# Pairing a minibinder with a strand of a DUF5659 protein

The starting design is a 71-residue minibinder that lays its third strand alongside a strand of its target, a DUF5659 domain-containing protein from Planctomycetaceae. All structures and outcomes here come from computed predictions, not measurements.

Target: MSRSVNVVAMVKDGERFVFLFDAESAPQLLQTFGHYAADPELNFTWYDAAVLSQRVRQLQAEAKETTTKFRRSA

Starting design: QKDRNGFVAMRIFYDEEDNGHVLEFHDPNGRLWIVTMTGLKMPKDEVRKIFYAVVKLVEEEEEEEEEEEEQ

Here is the predicted structure of the unmutated complex.
Amino acid sequence: MSRSVNVVAMVKDGERFVFLFDAESAPQLLQTFGHYAADPELNFTWYDAAVLSQRVRQLQAEAKETTTKFRRSA
Amino acid sequence: QKDRNGFVAMRIFYDEEDNGHVLEFHDPNGRLWIVTMTGLKMPKDEVRKIFYAVVKLVEEEEEEEEEEEEQ
């Protein structure tokens, strides 16, 4: 049974945010983005939270898509 | 030439009851790194290895950008 760890990083003006997650912990990570955006001491905005959340969902969808990639497109 | 041993101050907290970790530290250049591992179930040594690999990748990309600007 292989174990996948995904990484999402954001670099801002001398600060670096690195998030490690797997499929099981991804919902908690999305919640963490909101907590960071609400923290006025972090250089982390609601816009950043939205962008990173979308990125996390894209990575999860890509992993799932590699196994079920017969989606009708047109 | 940078032969420092890595990061100036690094603390890794793993709380089995909360199942969450945040690693905060400053690298030798004074940059703040915030690493979040909420809900991730893996040994601290493995997390540390992945983190260092990511840090190295980011620093290599920044060095390449600086070299291009100098040219």
């Amino acid at each position: 049974m292989s174990r996948s760890v995904n990484v999402v990083a954001m670099v801002k003006d001398g600060e670096r945010f690195v998030f490690l997650f797997d499929a099981e912990s991804a919902p908690q990570l999305l919640q963490t983005f909101g907590h960071y955006a609400a923290d006025p001491e972090l250089n982390f905005t609601w816009y950043d939270a939205a962008v990173l959340s979308q990125r996390v969902r894209q990575l999860q969808a890509e992993a799932k898509e590699t196994t079920t990639k017969f989606r009708r497109s047109a | 030439q940078k032969d420092r041993n890595g990061f100036v101050a690094m603390r890794i907290f793993y709380d089995e009851e909360d199942n969450g970790h945040v690693l905060e530290f400053h690298d030798p250049n004074g940059r703040l790194w915030i690493v979040t591992m909420t809900g991730l179930k893996m040994p601290k040594d493995e997390v540390r290895k992945i983190f260092y690999a990511v840090v190295k990748l980011v620093e290599e990309e920044e060095e390449e950008e600086e070299e291009e600007e100098e040219q």

Binder residues Leu32, Ile34 and Thr36 form a ladder of backbone hydrogen bonds with target Gly14, Arg16, Val18 and Leu20. Side chains pack around it: binder Ile34 against target Phe17, Thr36 against Phe19, and Trp33 and Val35 against Val18. This is the first working design, the reference that each variant is built on and compared with.

## Val22Gln and Thr36Tyr

What is the predicted effect of these replacements on binding? Negative. Binder Val22 grazes target Tyr36 and Thr36 hydrogen-bonds to it, whereas the variant cannot be placed reliably. A tyrosine ring may crowd the threonine's site, though the glutamine could also be responsible.

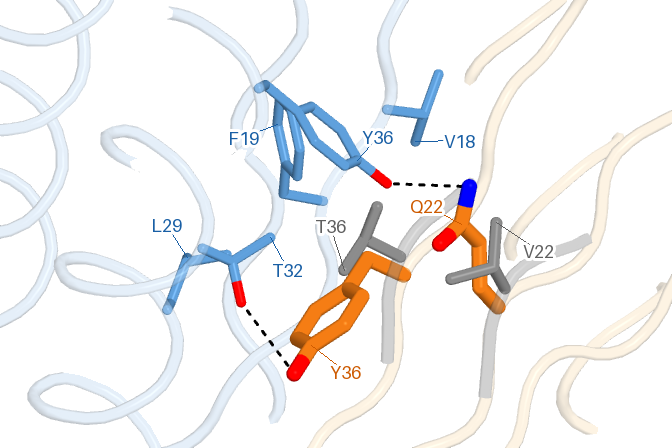
Thr36Tyr and Val22Gln, with old side chains gray and new ones orange, beside target Phe19, Thr32 and Tyr36 in blue. Only one of the repeated predictions is pictured each time, with dashes for its possible hydrogen bonds; the text goes by what most predictions agree on, which may be fewer bonds.

## Gly20Thr and Glu66Ile

If the working design acquires this pair, which way does predicted binding move? Sharply upward, and both are kept. Binder Thr20 brushes target Thr32, which glycine does not steadily touch, while Ile66 finds no partner. Binder Thr38 gains a backbone hydrogen bond to target Leu20, and Thr36 loses its bond to target Tyr36. Longer strand pairing may explain the gain, but neither replacement can claim it alone.

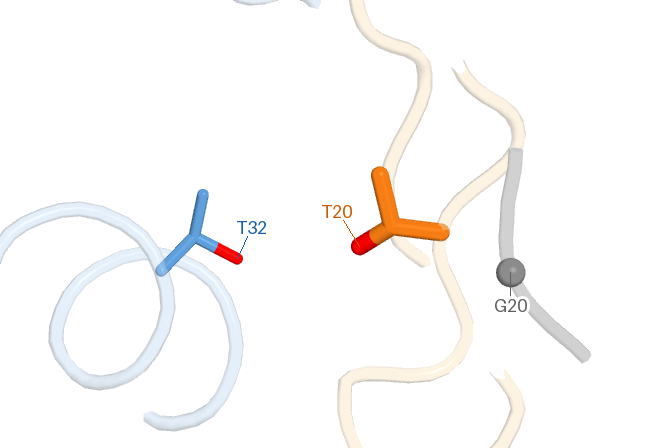
Gly20Thr beside target Thr32.

## Glu63Ser and Glu70Asn

How do these replacements rate for binding? Beneficial, the prediction says, and both carry forward. Neither position holds the target before or after, although binder Asp18 now rests against target Gln31. Removing two charges from the binder's very acidic end may help indirectly.

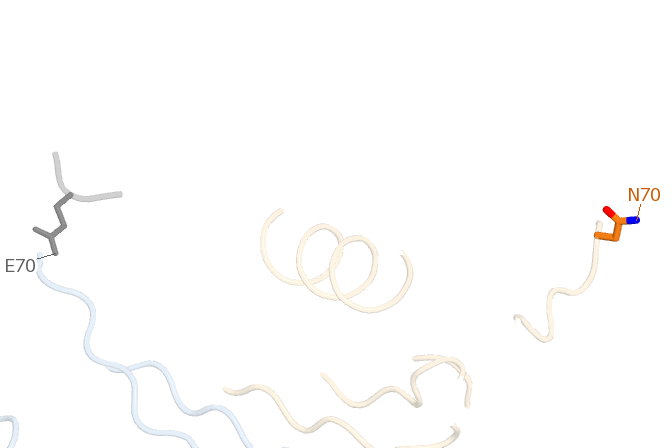
Glu70Asn, with the old binder overlaid on the new pose and no target residue close enough to draw.

## Glu17Gln and Lys41Tyr

Is this variant expected to bind worse? Yes, worse. Binder Glu17 lightly touches target Gln31 and His35, and the uncharged glutamine does not. Position 41 has no lasting contact in either form. New contacts appear elsewhere, including a salt bridge from binder Glu62 to target Arg16, so the decline is only partly explained.

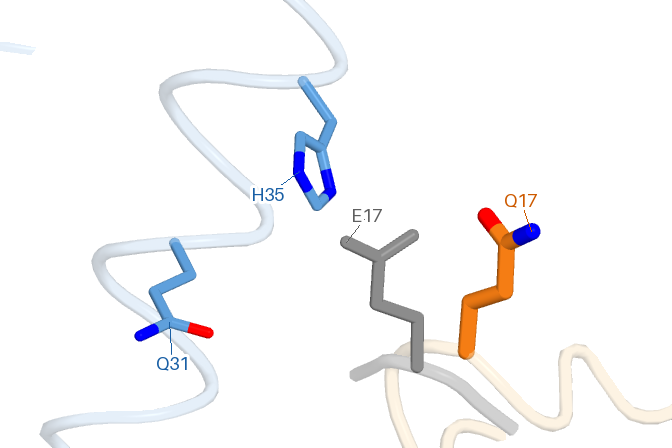
Glu17Gln near target Gln31 and His35.

## Thr36Ile, Gly39Asp, Lys41Gln and Met42Glu

Does this set favour or disfavour binding? It strongly disfavours it in the model, leaving no dependable pose. Isoleucine adds bulk where binder Thr36 meets target Phe19. Binder Gly39 sits by target Asp22, so an aspartate there could be repelled. With four changes, the cause stays open.

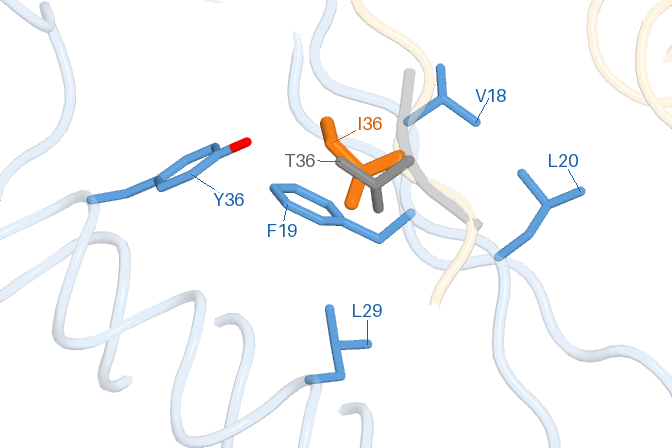
Thr36Ile among target Val18, Phe19, Leu20, Leu29 and Tyr36.

## Lys2Tyr and Met37Gln

What effect is this pair predicted to have on binding? A strongly negative one. Binder position 2 stays out of contact, and Gln37 actually packs against target Leu20 more than methionine does. Binder Asp18, however, lets go of target Gln31. That loss, or a polar amide against a greasy leucine, may be the cost.

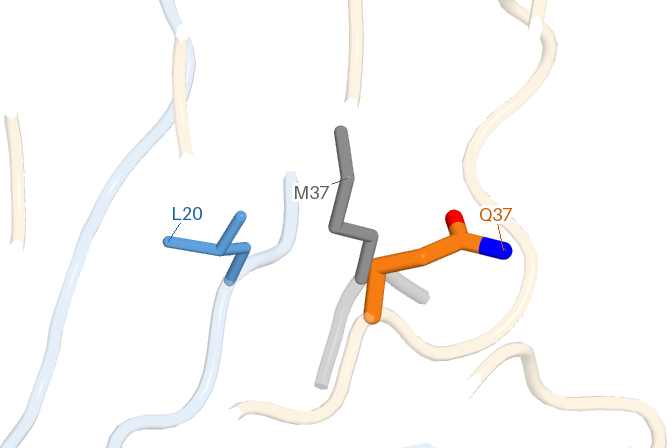
Met37Gln beside target Leu20.

## Arg31Ser and Ile34His

Where would binding move with these two replacements? Downward, by the prediction. Binder Ser31 only skims target Gly14 and Arg16, against which arginine packs. Binder His34 keeps target Phe17 and hydrogen-bonds to Glu15, but gives up isoleucine's contacts with Tyr36 and Leu42. The new bond apparently cannot repay the lost packing.

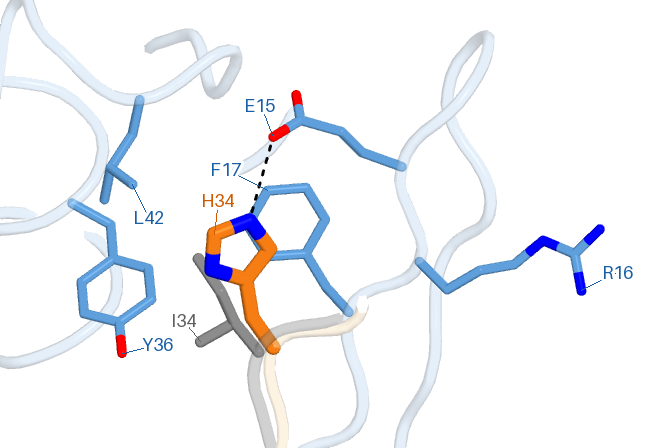
Ile34His among target Glu15, Phe17, Tyr36 and Leu42.

## Met42Leu, Glu62Arg, Ser63Asp and Glu68Val

How does this set rate as a change to predicted binding? Beneficial, and all four join the working design. Binder position 42 loses a glancing contact with target Arg3, and the three helix positions have no steady partner before or after. The binder becomes less negative, but the contacts do not explain the gain.

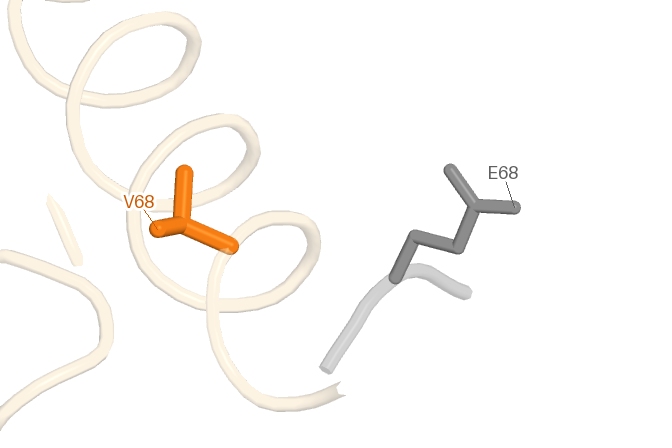
Glu68Val, with the old binder overlaid on the new pose and no target residue in range.

## Arg31Tyr, Leu32Ile, Ile34Phe and Lys41Leu

Is this variant predicted to bind worse? Yes, far worse. Binder Tyr31 preserves arginine's packing, but position 32 loses target Glu15, position 34 trades target Tyr36 for Glu15, and Leu41 cannot make the salt bridge that Lys41 now forms with target Glu24. The pose shifts, and binder Glu17 and Asp18 lose hydrogen bonds to the target helix. Several of these losses may add up.

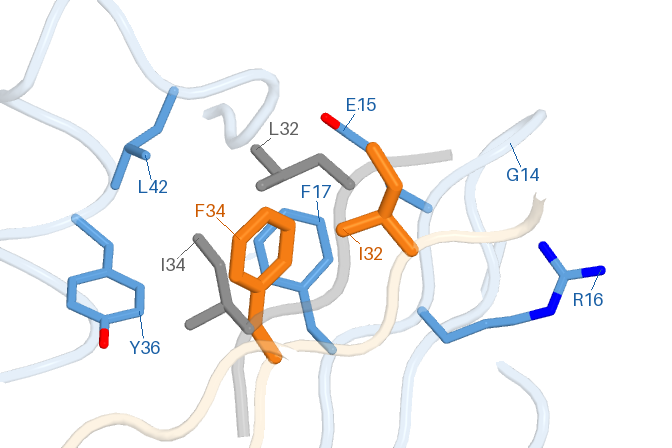
Ile34Phe and Leu32Ile near target Glu15, Phe17 and Tyr36.

## Glu17His, Asp18Ser, Arg31Asp and Ile34Trp

Do these replacements favour modelled binding? No, they heavily disfavour it. Together, binder Glu17 and Asp18 hydrogen-bond to target Gln31, Thr32 and His35, and their replacements leave only faint contact with that helix. Binder Asp31 gains a salt bridge to target Arg16, while Trp34 exchanges target Tyr36 for Leu42 and the binder moves. The detached loop and bulky ring are both plausible causes.

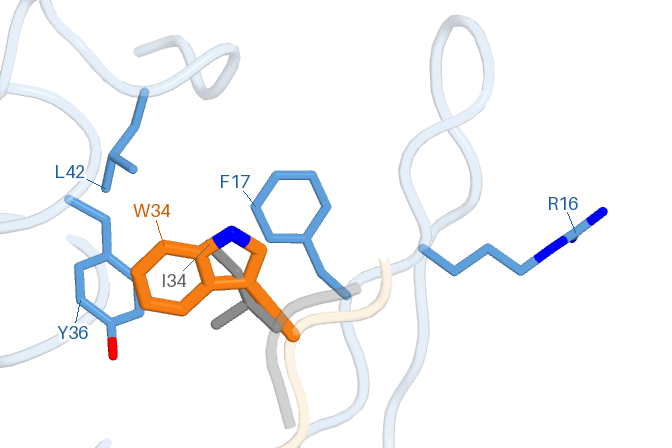
Ile34Trp among target Arg16, Phe17, Tyr36 and Leu42.

## Glu61Met and Glu64Gly

What is this pair's computed effect on binding? Neutral. Neither binder helix position engages the target before or after, which fits the result. The working design stays as it is.

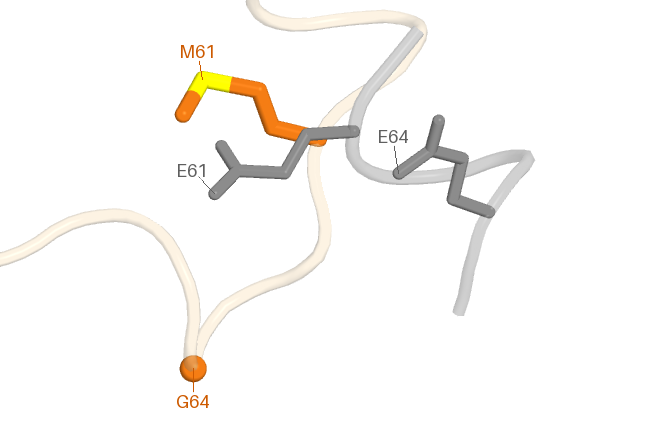
Glu61Met and Glu64Gly, with no target residue near enough to show.

## Thr36Val and Glu61Met

Which way would these two move predicted binding? Steeply downward. Met61 again makes no lasting contact and belongs to the previous neutral pair, so suspicion falls on Val36. It keeps the backbone bonds and packs against target Phe19 and now Tyr36, yet binder Glu17 and Asp18 lose hydrogen bonds to the target helix. Valine swaps threonine's hydroxyl for a methyl, suggesting that the hydroxyl matters even without a steady bond to the target.

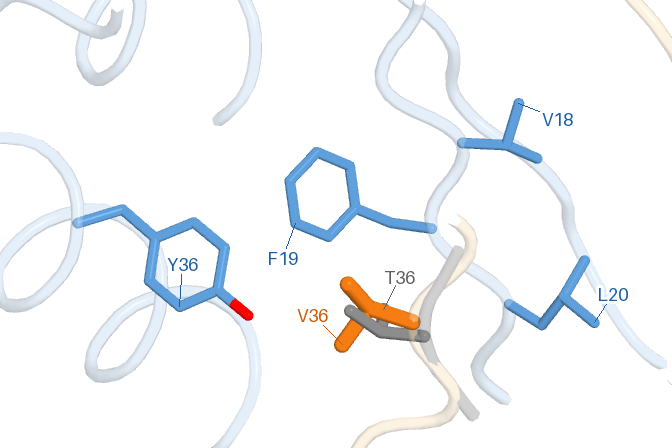
Thr36Val beside target Val18, Phe19, Leu20 and Tyr36.

## Asp18Val and Thr36Asp

How does this pair rate for binding? Very harmful, in the prediction. Binder Val18 has no polar side chain to reproduce aspartate's bonds to target Gln31, Thr32 and His35. Binder Asp36 bonds to target Tyr36 but puts a charge against Phe19. The pose changes and binder Thr38 unpairs from target Leu20, which either replacement could cause.

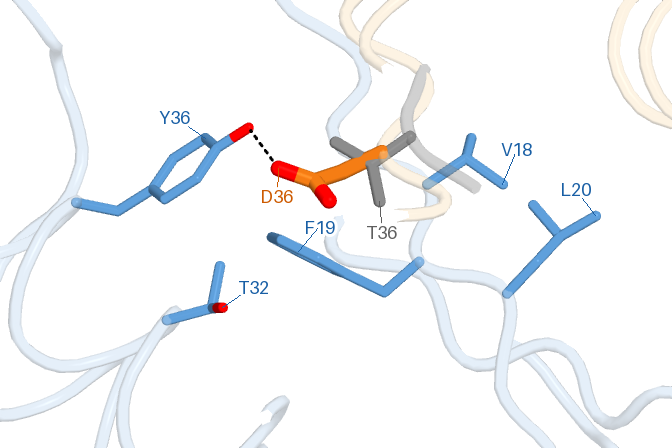
Thr36Asp near target Phe19, Thr32 and Tyr36.

## Leu32Arg and Ile34Leu

Should we expect this variant to bind worse? Yes, much worse. Binder Arg32 adds a salt bridge to target Glu15, but Leu34 misses target Tyr36, and binder Glu17 and Leu40 each lose a contact. Isoleucine's branching may suit this site, although the arginine prevents a clean test.

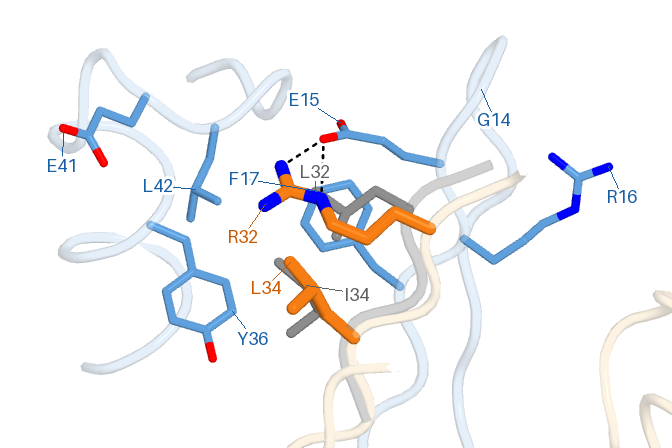
Ile34Leu and Leu32Arg near target Glu15, Phe17, Tyr36 and Glu41.

## Arg31Glu and Leu32Ile

Does this pair favour or disfavour predicted binding? It strongly disfavours it. Binder Glu31 turns a like-charge encounter with target Arg16 into a salt bridge but no longer packs against it. Ile32 keeps leucine's contacts. Binder Glu17 and Asp18 lose hydrogen bonds to the target helix, which may outweigh the better charge match.

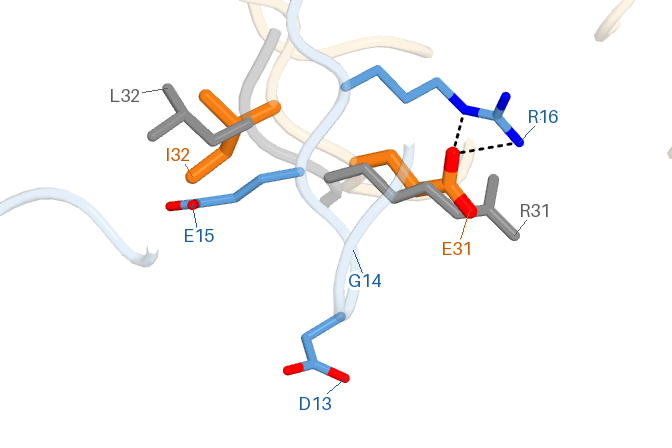
Leu32Ile and Arg31Glu beside target Asp13, Gly14, Glu15 and Arg16.

## Glu17Phe and Leu40Pro

What is the modelled effect of these replacements on binding? Strongly negative, with no trustworthy pose. Binder Leu40 nestles against target Val5, Phe21 and Asp22 and makes a backbone hydrogen bond with Asp22. Proline, rigid and lacking an amide hydrogen, could disrupt that, while Phe17 could disturb the binder's hold on target Gln31 and His35.

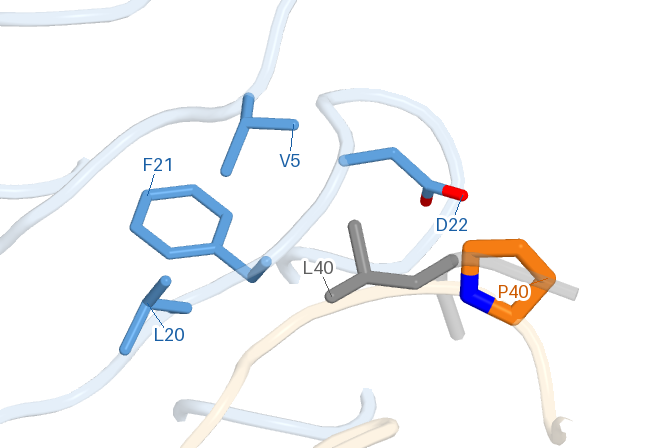
Leu40Pro, overlaid on the earlier design's pose, near target Val5, Leu20, Phe21 and Asp22.

## The final design

The best design is the variant that adds Met42Leu, Glu62Arg, Ser63Asp and Glu68Val while retaining Gly20Thr, Glu66Ile and Glu70Asn. Its interface is confidently modelled, and it is predicted to bind far better than the start.

Final design: QKDRNGFVAMRIFYDEEDNTHVLEFHDPNGRLWIVTMTGLKLPKDEVRKIFYAVVKLVEEERDEEIEVENQ

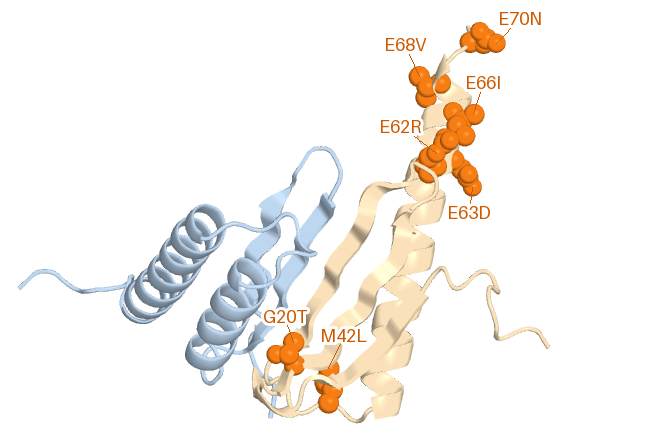
The final complex, with the target pale blue, the binder pale orange and side chains that differ from the start as orange spheres.

## What this target wants

The predictions favour a binder strand whose residues 32, 34, 36 and 38 pair with the target backbone from Gly14 to Asp22. Along it, they prefer hydrophobic packing from Leu32, Trp33, Val35 and Met37, a branched Ile34 against target Phe17 and Tyr36, and a small, hydroxyl-bearing Thr36 against target Phe19.

Two binder loops complete the interface: acidic Glu17 and Asp18 hydrogen-bond to the target helix, while hydrophobic Leu40 meets target Phe21 and positive Lys41 meets target Glu24.

Most replacements come in groups, so these preferences are inferences. Still, the predictions argue against enlarging positions 34 and 36, stripping the acidic loop, or trading existing contacts for a salt bridge at position 31 or 32. Every predicted gain leaves the pairing strand's sequence intact.